A methionine on one strand of RimM, a ribosome maturation factor from Gammaproteobacteria, sits in a hydrophobic patch bordered by arginines. Our 63-residue minibinder lays two helices across that patch. Every structure and binding outcome here comes from prediction, and none from measurement.

Target sequence: MGRLGAARGLKGWLRVKSFADPPEQLENYRTWNLLVNDQCREMTLRRFRTTPRGLECLLDGVETRDAAEALRGAEIRVNRADLPPAGENEWYWADLEGLDVLNLEGRLLGRVHGLMATGANDVLIVQGERRRLIPFVQGSRVREIDLQARQLIVDWDPAD

Starting binder: SRYFSPEEVLEIFEEELQNPTIDRLLLNAMLAILQEMLPDIDDPALRRRYENLMRRIRARLAQ

Predicted starting complex, target first:
Amino acid sequence: MGRLGAARGLKGWLRVKSFADPPEQLENYRTWNLLVNDQCREMTLRRFRTTPRGLECLLDGVETRDAAEALRGAEIRVNRADLPPAGENEWYWADLEGLDVLNLEGRLLGRVHGLMATGANDVLIVQGERRRLIPFVQGSRVREIDLQARQLIVDWDPAD
Amino acid sequence: SRYFSPEEVLEIFEEELQNPTIDRLLLNAMLAILQEMLPDIDDPALRRRYENLMRRIRARLAQ
Repeated sequence: MGRLGAARGLKGWLRVKSFADPPEQLENYRTWNLLVNDQCREMTLRRFRTTPRGLECLLDGVETRDAAEALRGAEIRVNRADLPPAGENEWYWADLEGLDVLNLEGRLLGRVHGLMATGANDVLIVQGERRRLIPFVQGSRVREIDLQARQLIVDWDPAD
Repeated sequence: SRYFSPEEVLEIFEEELQNPTIDRLLLNAMLAILQEMLPDIDDPALRRRYENLMRRIRARLAQ
């Protein structure tokens, strides 16, 4: 999910190269498993920030530049199960990716390929025989998100 | 998923706008996304393409 870079400053801050999408999503994982010299070390994320020069983090127990530099180059691994439970009518992108998308008549339109999310106005990218853009509006175009069945039910005409 | 570059957003939306029966809620969502992205676009040529696309979407919504 990412890689630790060089130490920043004297207080244990580290640069982060995030492979998450969006890159800032890495902040949502409280527990990071760091792979250092083929050994896995569990660490707790204390702070995470965006700066003009990129992403930076502060891990619990890493309080000096020397301690931070010892972690430089570590691979960051995370578990999806470590995300906080989503609230009612909330979801994580990681849970939506690859869901089957069916319309109200049970017709398969494709699978979730992407989401253009601004927080207030989102568009679902569905890849089937062709690409479809569907407004991600729960209660309107998006009628049901069933993570157990791995299905997303939409009010959408197959011809559109 | 995920991260779409400003150029990718433009290409995807331009292709979708070719649909003569495009959903009006989709048009509104597309317009809102472009409005949200516009302040972060530094390239004047790219900003102009965004503004033009937004104008085309507004014209479609007026029909």

Residues numbered above 63 are the target's, and lower ones are the binder's unless stated otherwise. Each candidate is compared with the baseline, the best design so far.

We begin with Arg2Lys + Phe13Tyr + Asp23Leu + Ile33Met. Arg2 grazes Gly114, Phe13 and Ile33 share Met116, and Asp23 forms a salt bridge with Arg141. This candidate should bind far less avidly than the baseline. Tyr13 and Met33 keep their predecessors' contacts and Lys2 reaches Trp93, but Leu23 loses the salt bridge, one plausible cause.

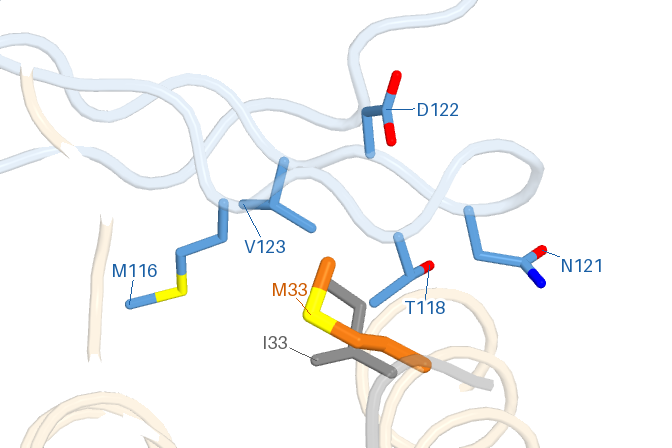
Ile33Met beside Met116, Thr118 and Val123, with the old side chain gray, the new one orange and target residues blue. Here and below, any dashes link polar atoms that lie close in one sampled model; the text follows the consensus of the predictions, so the two can differ.

In Arg2Lys + Ile12Leu + Glu15Tyr + Asp23Ile, the first helix gives up Ile12, which rests on Arg131 and Leu133, and Glu15, which pairs with Arg131. The set is expected to weaken binding greatly. Leu12 misses Leu133 and, probably more seriously, neutral residues at 15 and 23 abolish both salt bridges.

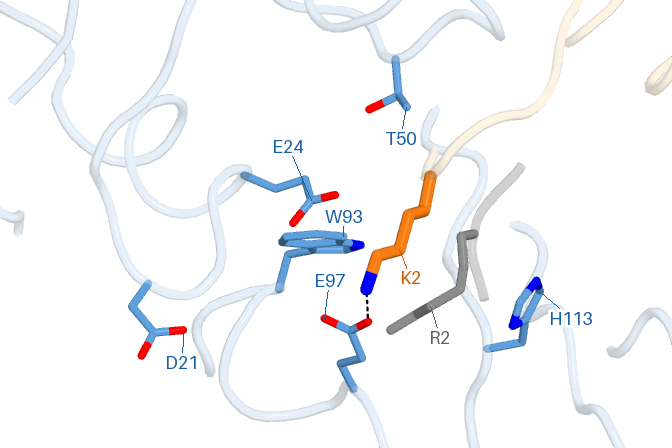
Arg2Lys near target Trp93 and His113.

Leu26Phe enlarges a second-helix residue seated among Val123, Leu133 and Pro135. With it, the modelled complex is less stable. The ring meets Arg131 and Leu133, the binder shifts, and Glu15 loses its salt bridge, suggesting that the leucine's niche cannot take an aromatic ring.

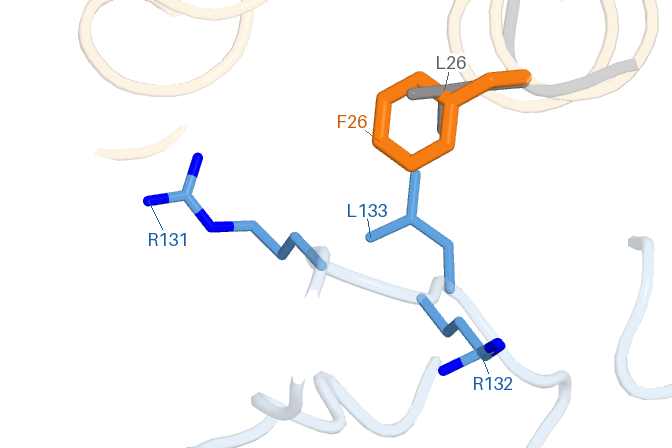
Leu26Phe near target Arg131 and Leu133, with the old binder overlaid on the new pose.

Next door, Leu25Ala trims a side chain lying against Pro135 and Arg141. This variant is predicted to be much less able to bind. Alanine makes no lasting contact and the binder moves, so the leucine probably helps position the second helix.

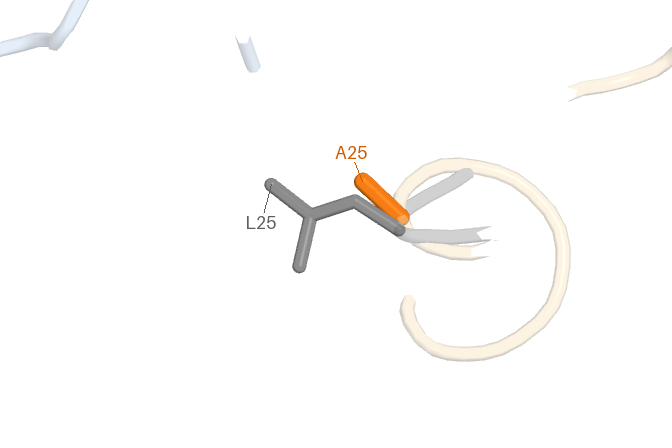
Leu25Ala, with the old binder overlaid on the new pose.

Ser1Tyr + Phe4Ser alters the N-terminal loop, where Ser1 touches Trp93 and Phe4 covers Met116 and Ile125. The computed call is worse. Tyr1 only brushes Ala117 and Ser4 holds nothing steadily, so lost hydrophobic cover is a likely cost.

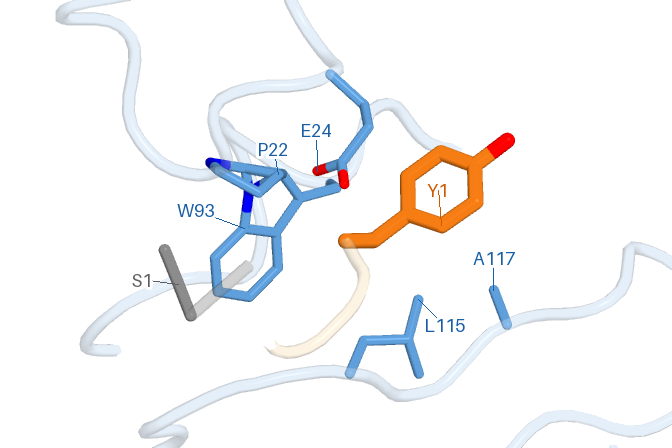
Ser1Tyr near target Trp93 and Ala117, with the old binder overlaid.

Glu15Arg + Leu25Arg replaces the acid paired with Arg131 and the leucine against Pro135 and Arg141. The resulting binder should bind far less avidly. No reliable binding geometry emerges, though repulsion between the new arginines and the target's is a reasonable guess.

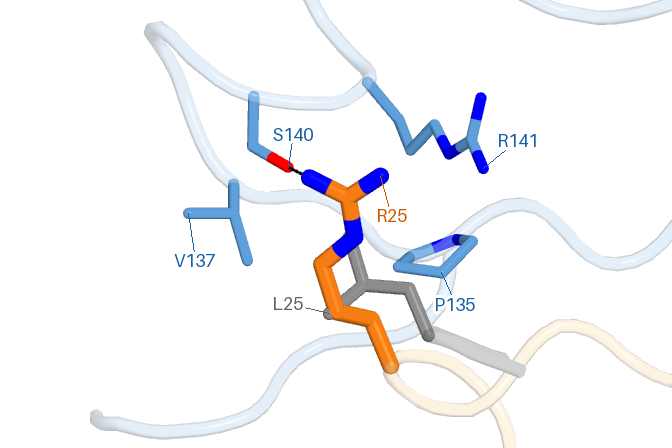
Leu25Arg with target Pro135 and Arg141.

Phe4Trp + Ala32Pro changes the ring on Met116 and Ile125 and a second-helix alanine touching Asn121. The pair is expected to improve binding and becomes the baseline. Trp4 keeps both contacts, adds Gly114 and hydrogen-bonds to the Leu115 backbone, which phenylalanine's ring cannot do. Pro32 still touches Asn121, and this comparison cannot separate the two substitutions.

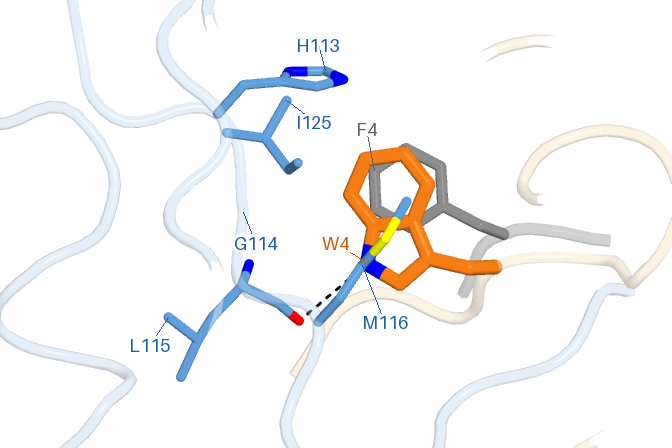
Phe4Trp near target Leu115, Met116 and Ile125, with the old binder overlaid.

Phe13Val + Glu15His + Glu16Lys + Leu25Phe reworks the first-helix face on Met116, Arg131 and Leu133, along with the leucine on Pro135. The predicted complex is much less stable. The binder cannot be placed with confidence, perhaps because it has shed a packing ring and two acids beside a basic rim.

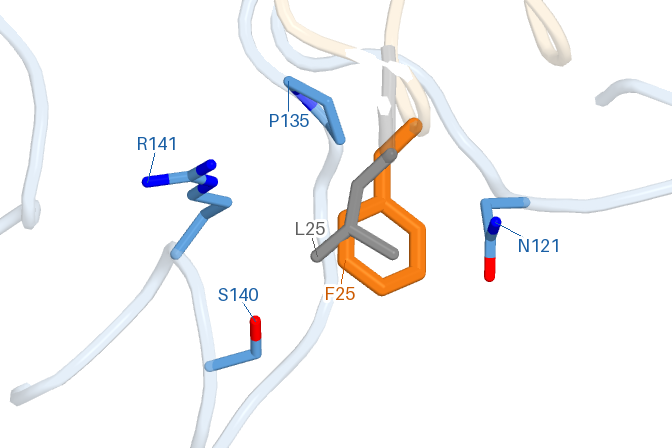
Leu25Phe with target Pro135 and Arg141.

In Ser1Gln + Ile12Tyr + Asn28Thr + Pro39Trp, only Ile12 starts out firmly engaged, against Met116, Arg131 and Leu133. This candidate is predicted to be far less able to bind. Its placement is uncertain, so contacts offer no explanation, although tyrosine may be too bulky at 12.

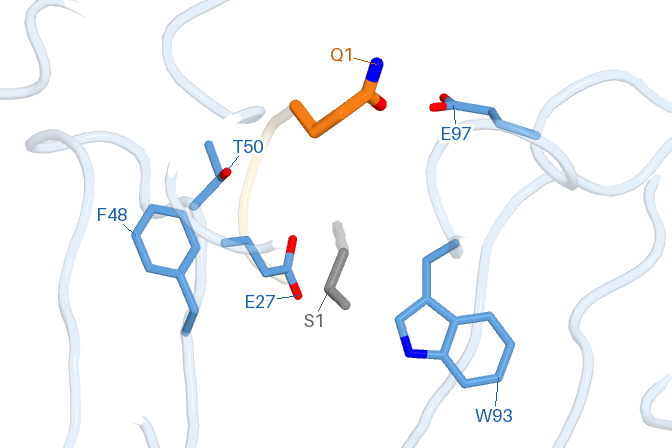
Ser1Gln, overlaid on the earlier pose, near target Thr50 and Trp93.

Asn19Arg lengthens a residue in the loop between the helices that has no steady partner. The computed call is better, and Arg19 joins the baseline. It hydrogen-bonds to the Ala159 backbone and lies against Asp160. Reaching this acidic end of the target apparently outweighs having Arg130 close by.

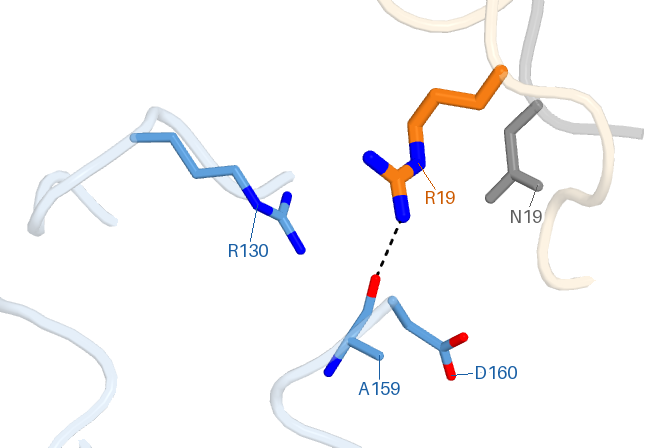
Asn19Arg with target Arg130, Ala159 and Asp160.

Next comes Ser1Asn + Ile12Lys + Leu26Tyr + Asn28Leu. Ser1 now bonds to target Asp21 and Leu115, Ile12 and Leu26 share Leu133, and Asn28 skims Asn121. This binder should bind much less avidly than the baseline. It has no dependable pose, and I suspect both the lysine facing Arg131 and the ring at 26.

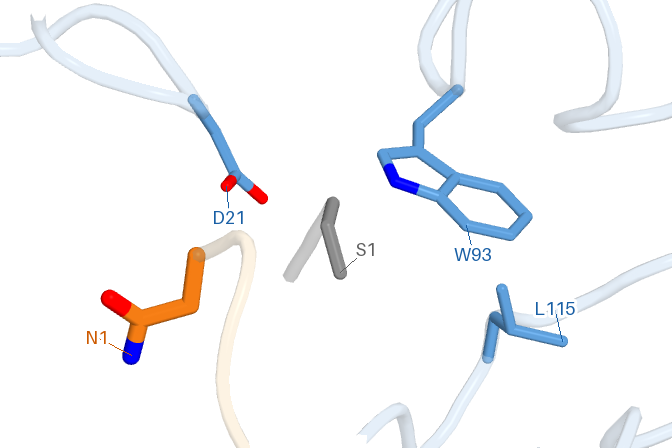
Ser1Asn, overlaid on the earlier pose, near target Asp21, Trp93 and Leu115.

Glu16Leu + Arg19Asn + Leu26Trp + Ile33Val replaces two residues on Leu133, the arginine on Asp160, and the isoleucine on Met116, Thr118 and Val123. It is expected to weaken binding sharply. The geometry is unresolved, but the outcome agrees with the single substitutions favoring arginine at 19 and leucine at 26.

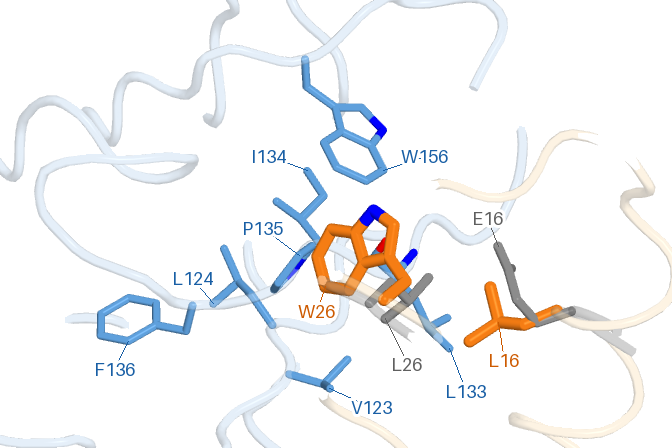
Leu26Trp + Glu16Leu, overlaid on the earlier pose, near target Val123, Leu133 and Pro135.

Pro32Ala reverts the residue touching Asn121. The modelled complex is about as stable as before, and the baseline keeps proline. Alanine makes the same contact, which suggests that Trp4 supplied the earlier gain from Phe4Trp + Ala32Pro.

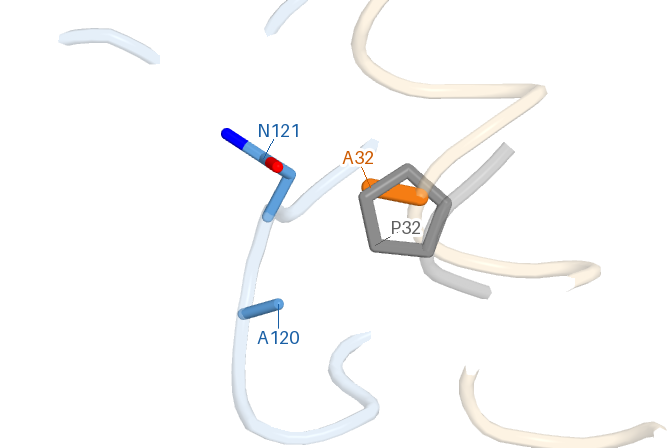
Pro32Ala beside target Ala120 and Asn121.

Leu25Arg + Ala29Glu puts charges on the second helix, where Leu25 meets Pro135 and Arg141 and Ala29 lightly touches Asn121 through Val123. The variant is predicted to be far less able to bind. The binder shifts, taking Arg25 to Arg130, Ala159 and Asp160, and Glu29 to Leu133 and Trp156. The original seat probably tolerates these charges poorly, and the new contacts do not compensate.

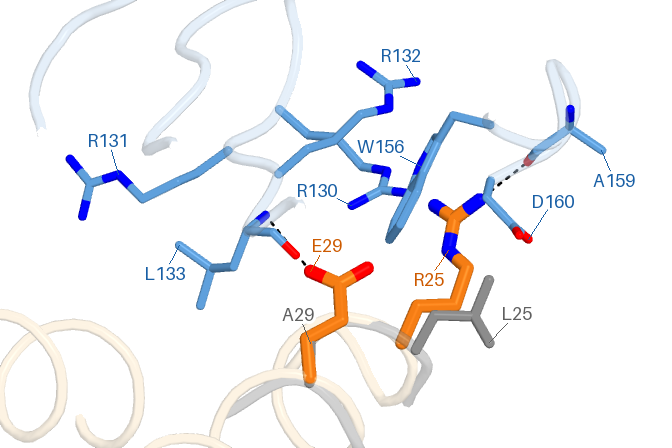
Leu25Arg + Ala29Glu near target Arg130, Leu133 and Asp160, with the old binder overlaid.

In Tyr3Asn + Trp4Phe + Leu10Ala + Ile33Lys, Trp4 and Ile33 both lie on Met116, while Tyr3 and Leu10 have no regular partners. The computed call is better, and all four enter the baseline. Lys33 retains Met116 and Thr118 and hydrogen-bonds to the Ala117 backbone, as suits a long aliphatic chain with a polar tip. Phe4 loses the tryptophan's hydrogen bond, but Ser1 pairs backbone to backbone with His113 and Leu115, and Arg2 gains Trp93. Either region could explain the improvement.

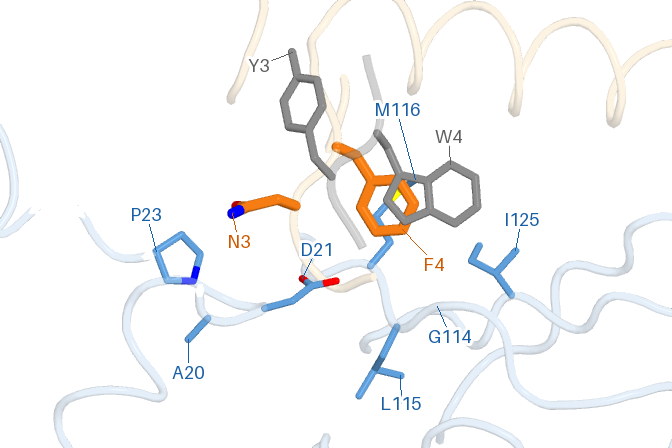
Trp4Phe + Tyr3Asn with target Asp21, Met116 and Ile125.

Asn3Ser + Ile12Arg changes a light contact around target Asp21 and the isoleucine on Arg131 and Leu133. This candidate should bind far less avidly. Arg12 loses Leu133 and puts positive charge beside Arg131, a likely penalty, while Ser1 loses its backbone pairing.

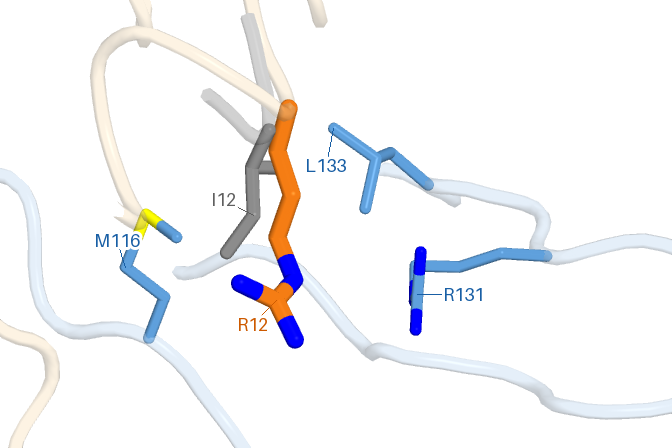
Ile12Arg with target Met116, Arg131 and Leu133.

Glu36Tyr replaces a second-helix acid that only skims Thr118 and Gly119. It is expected to weaken binding. Tyr36 reaches target Pro23 and Asn3 finds target Phe19, but Ser1 and Arg2 lose backbone hydrogen bonds, apparently a poor exchange.

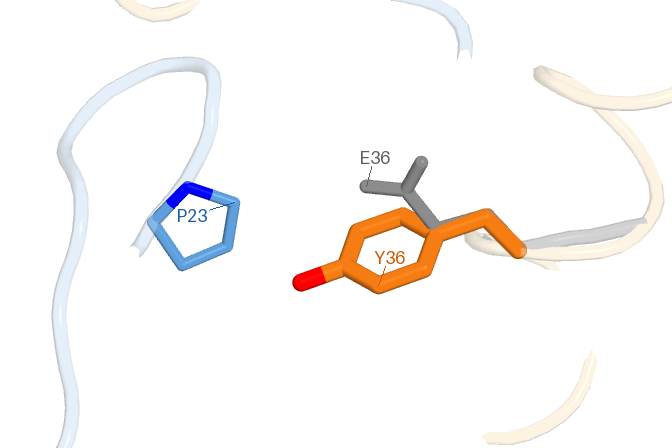
Glu36Tyr near target Pro23, with the old binder overlaid.

Consider Arg2Pro + Glu11Asp + Asp23Gly + Glu36Arg. Arg2 now nestles among target Asp21, Pro22, Trp93 and Leu115 and pairs with Asp122, Asp23 pairs with Arg141, and both glutamates are peripheral. With these substitutions, the predicted complex is less stable. Asp11 and Arg36 stay marginal, while Pro2 and Gly23 disengage, so the lost loop contacts are the likelier cause.

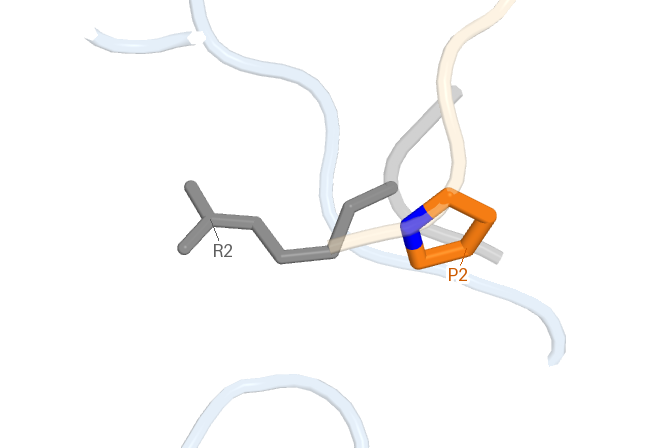
Arg2Pro, with the old binder overlaid on the new pose.

Arg2Lys + Ile12Val + Arg19Glu + Asp23Arg changes partners of Asp122, Leu133, Asp160 and Arg141, respectively. This variant is predicted to be much less able to bind. Val12 keeps its contacts, and new salt bridges join Glu19 to Arg130 and Arg23 to Asp160. These seem insufficient when Lys2 hardly engages, Ser1 loses its backbone pairing and Arg23 sits near Arg141.

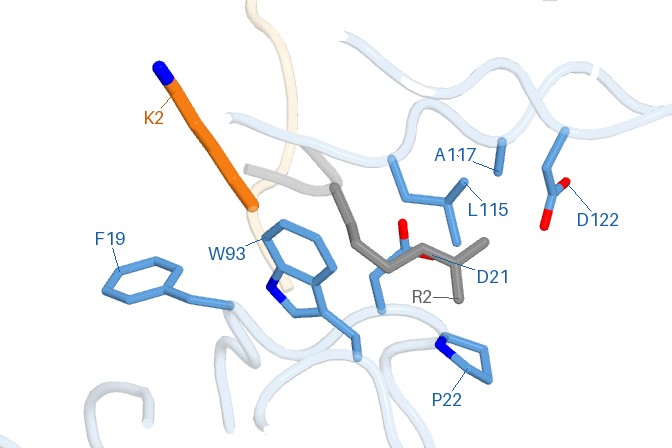
Arg2Lys with target Asp21, Trp93 and Asp122.

The best design overall carries Tyr3Asn + Leu10Ala + Asn19Arg + Ala32Pro + Ile33Lys. Its interface is confidently modelled, and it is predicted to bind far better than the start.

Final binder: SRNFSPEEVAEIFEEELQRPTIDRLLLNAMLPKLQEMLPDIDDPALRRRYENLMRRIRARLAQ

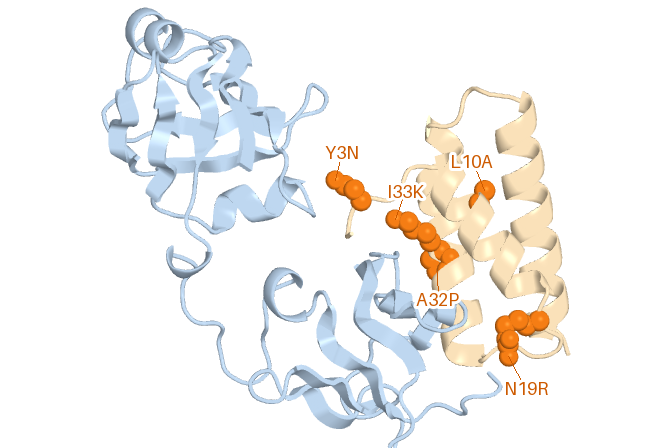
The final complex, with the target pale blue, the binder pale orange and side chains that differ from the start as orange spheres.

Against this target, the predictions favor a closely fitted hydrophobic center: an aromatic ring at 4 over Met116 and Ile125, Ile12 and Phe13 on Leu133, and leucines at 25 and 26 around Pro135. At the rim they favor acids at 15 and 23 facing Arg131 and Arg141, and arginines at 2 and 19 reaching Asp122 and Asp160. Hydrogen bonds from the N-terminus and Lys33 to the target's backbone complete the interface, while position 32 takes alanine or proline equally well. Single substitutions support the choices at 19, 25, 26 and 32, and the rest are inferred from combinations.

The predictions argue against shrinking Leu25, placing an aromatic ring at 26 or tyrosine at 36, and, on the evidence of combined substitutions, putting positive charge at 12, 15, 23 or 25, where it faces the target's arginines.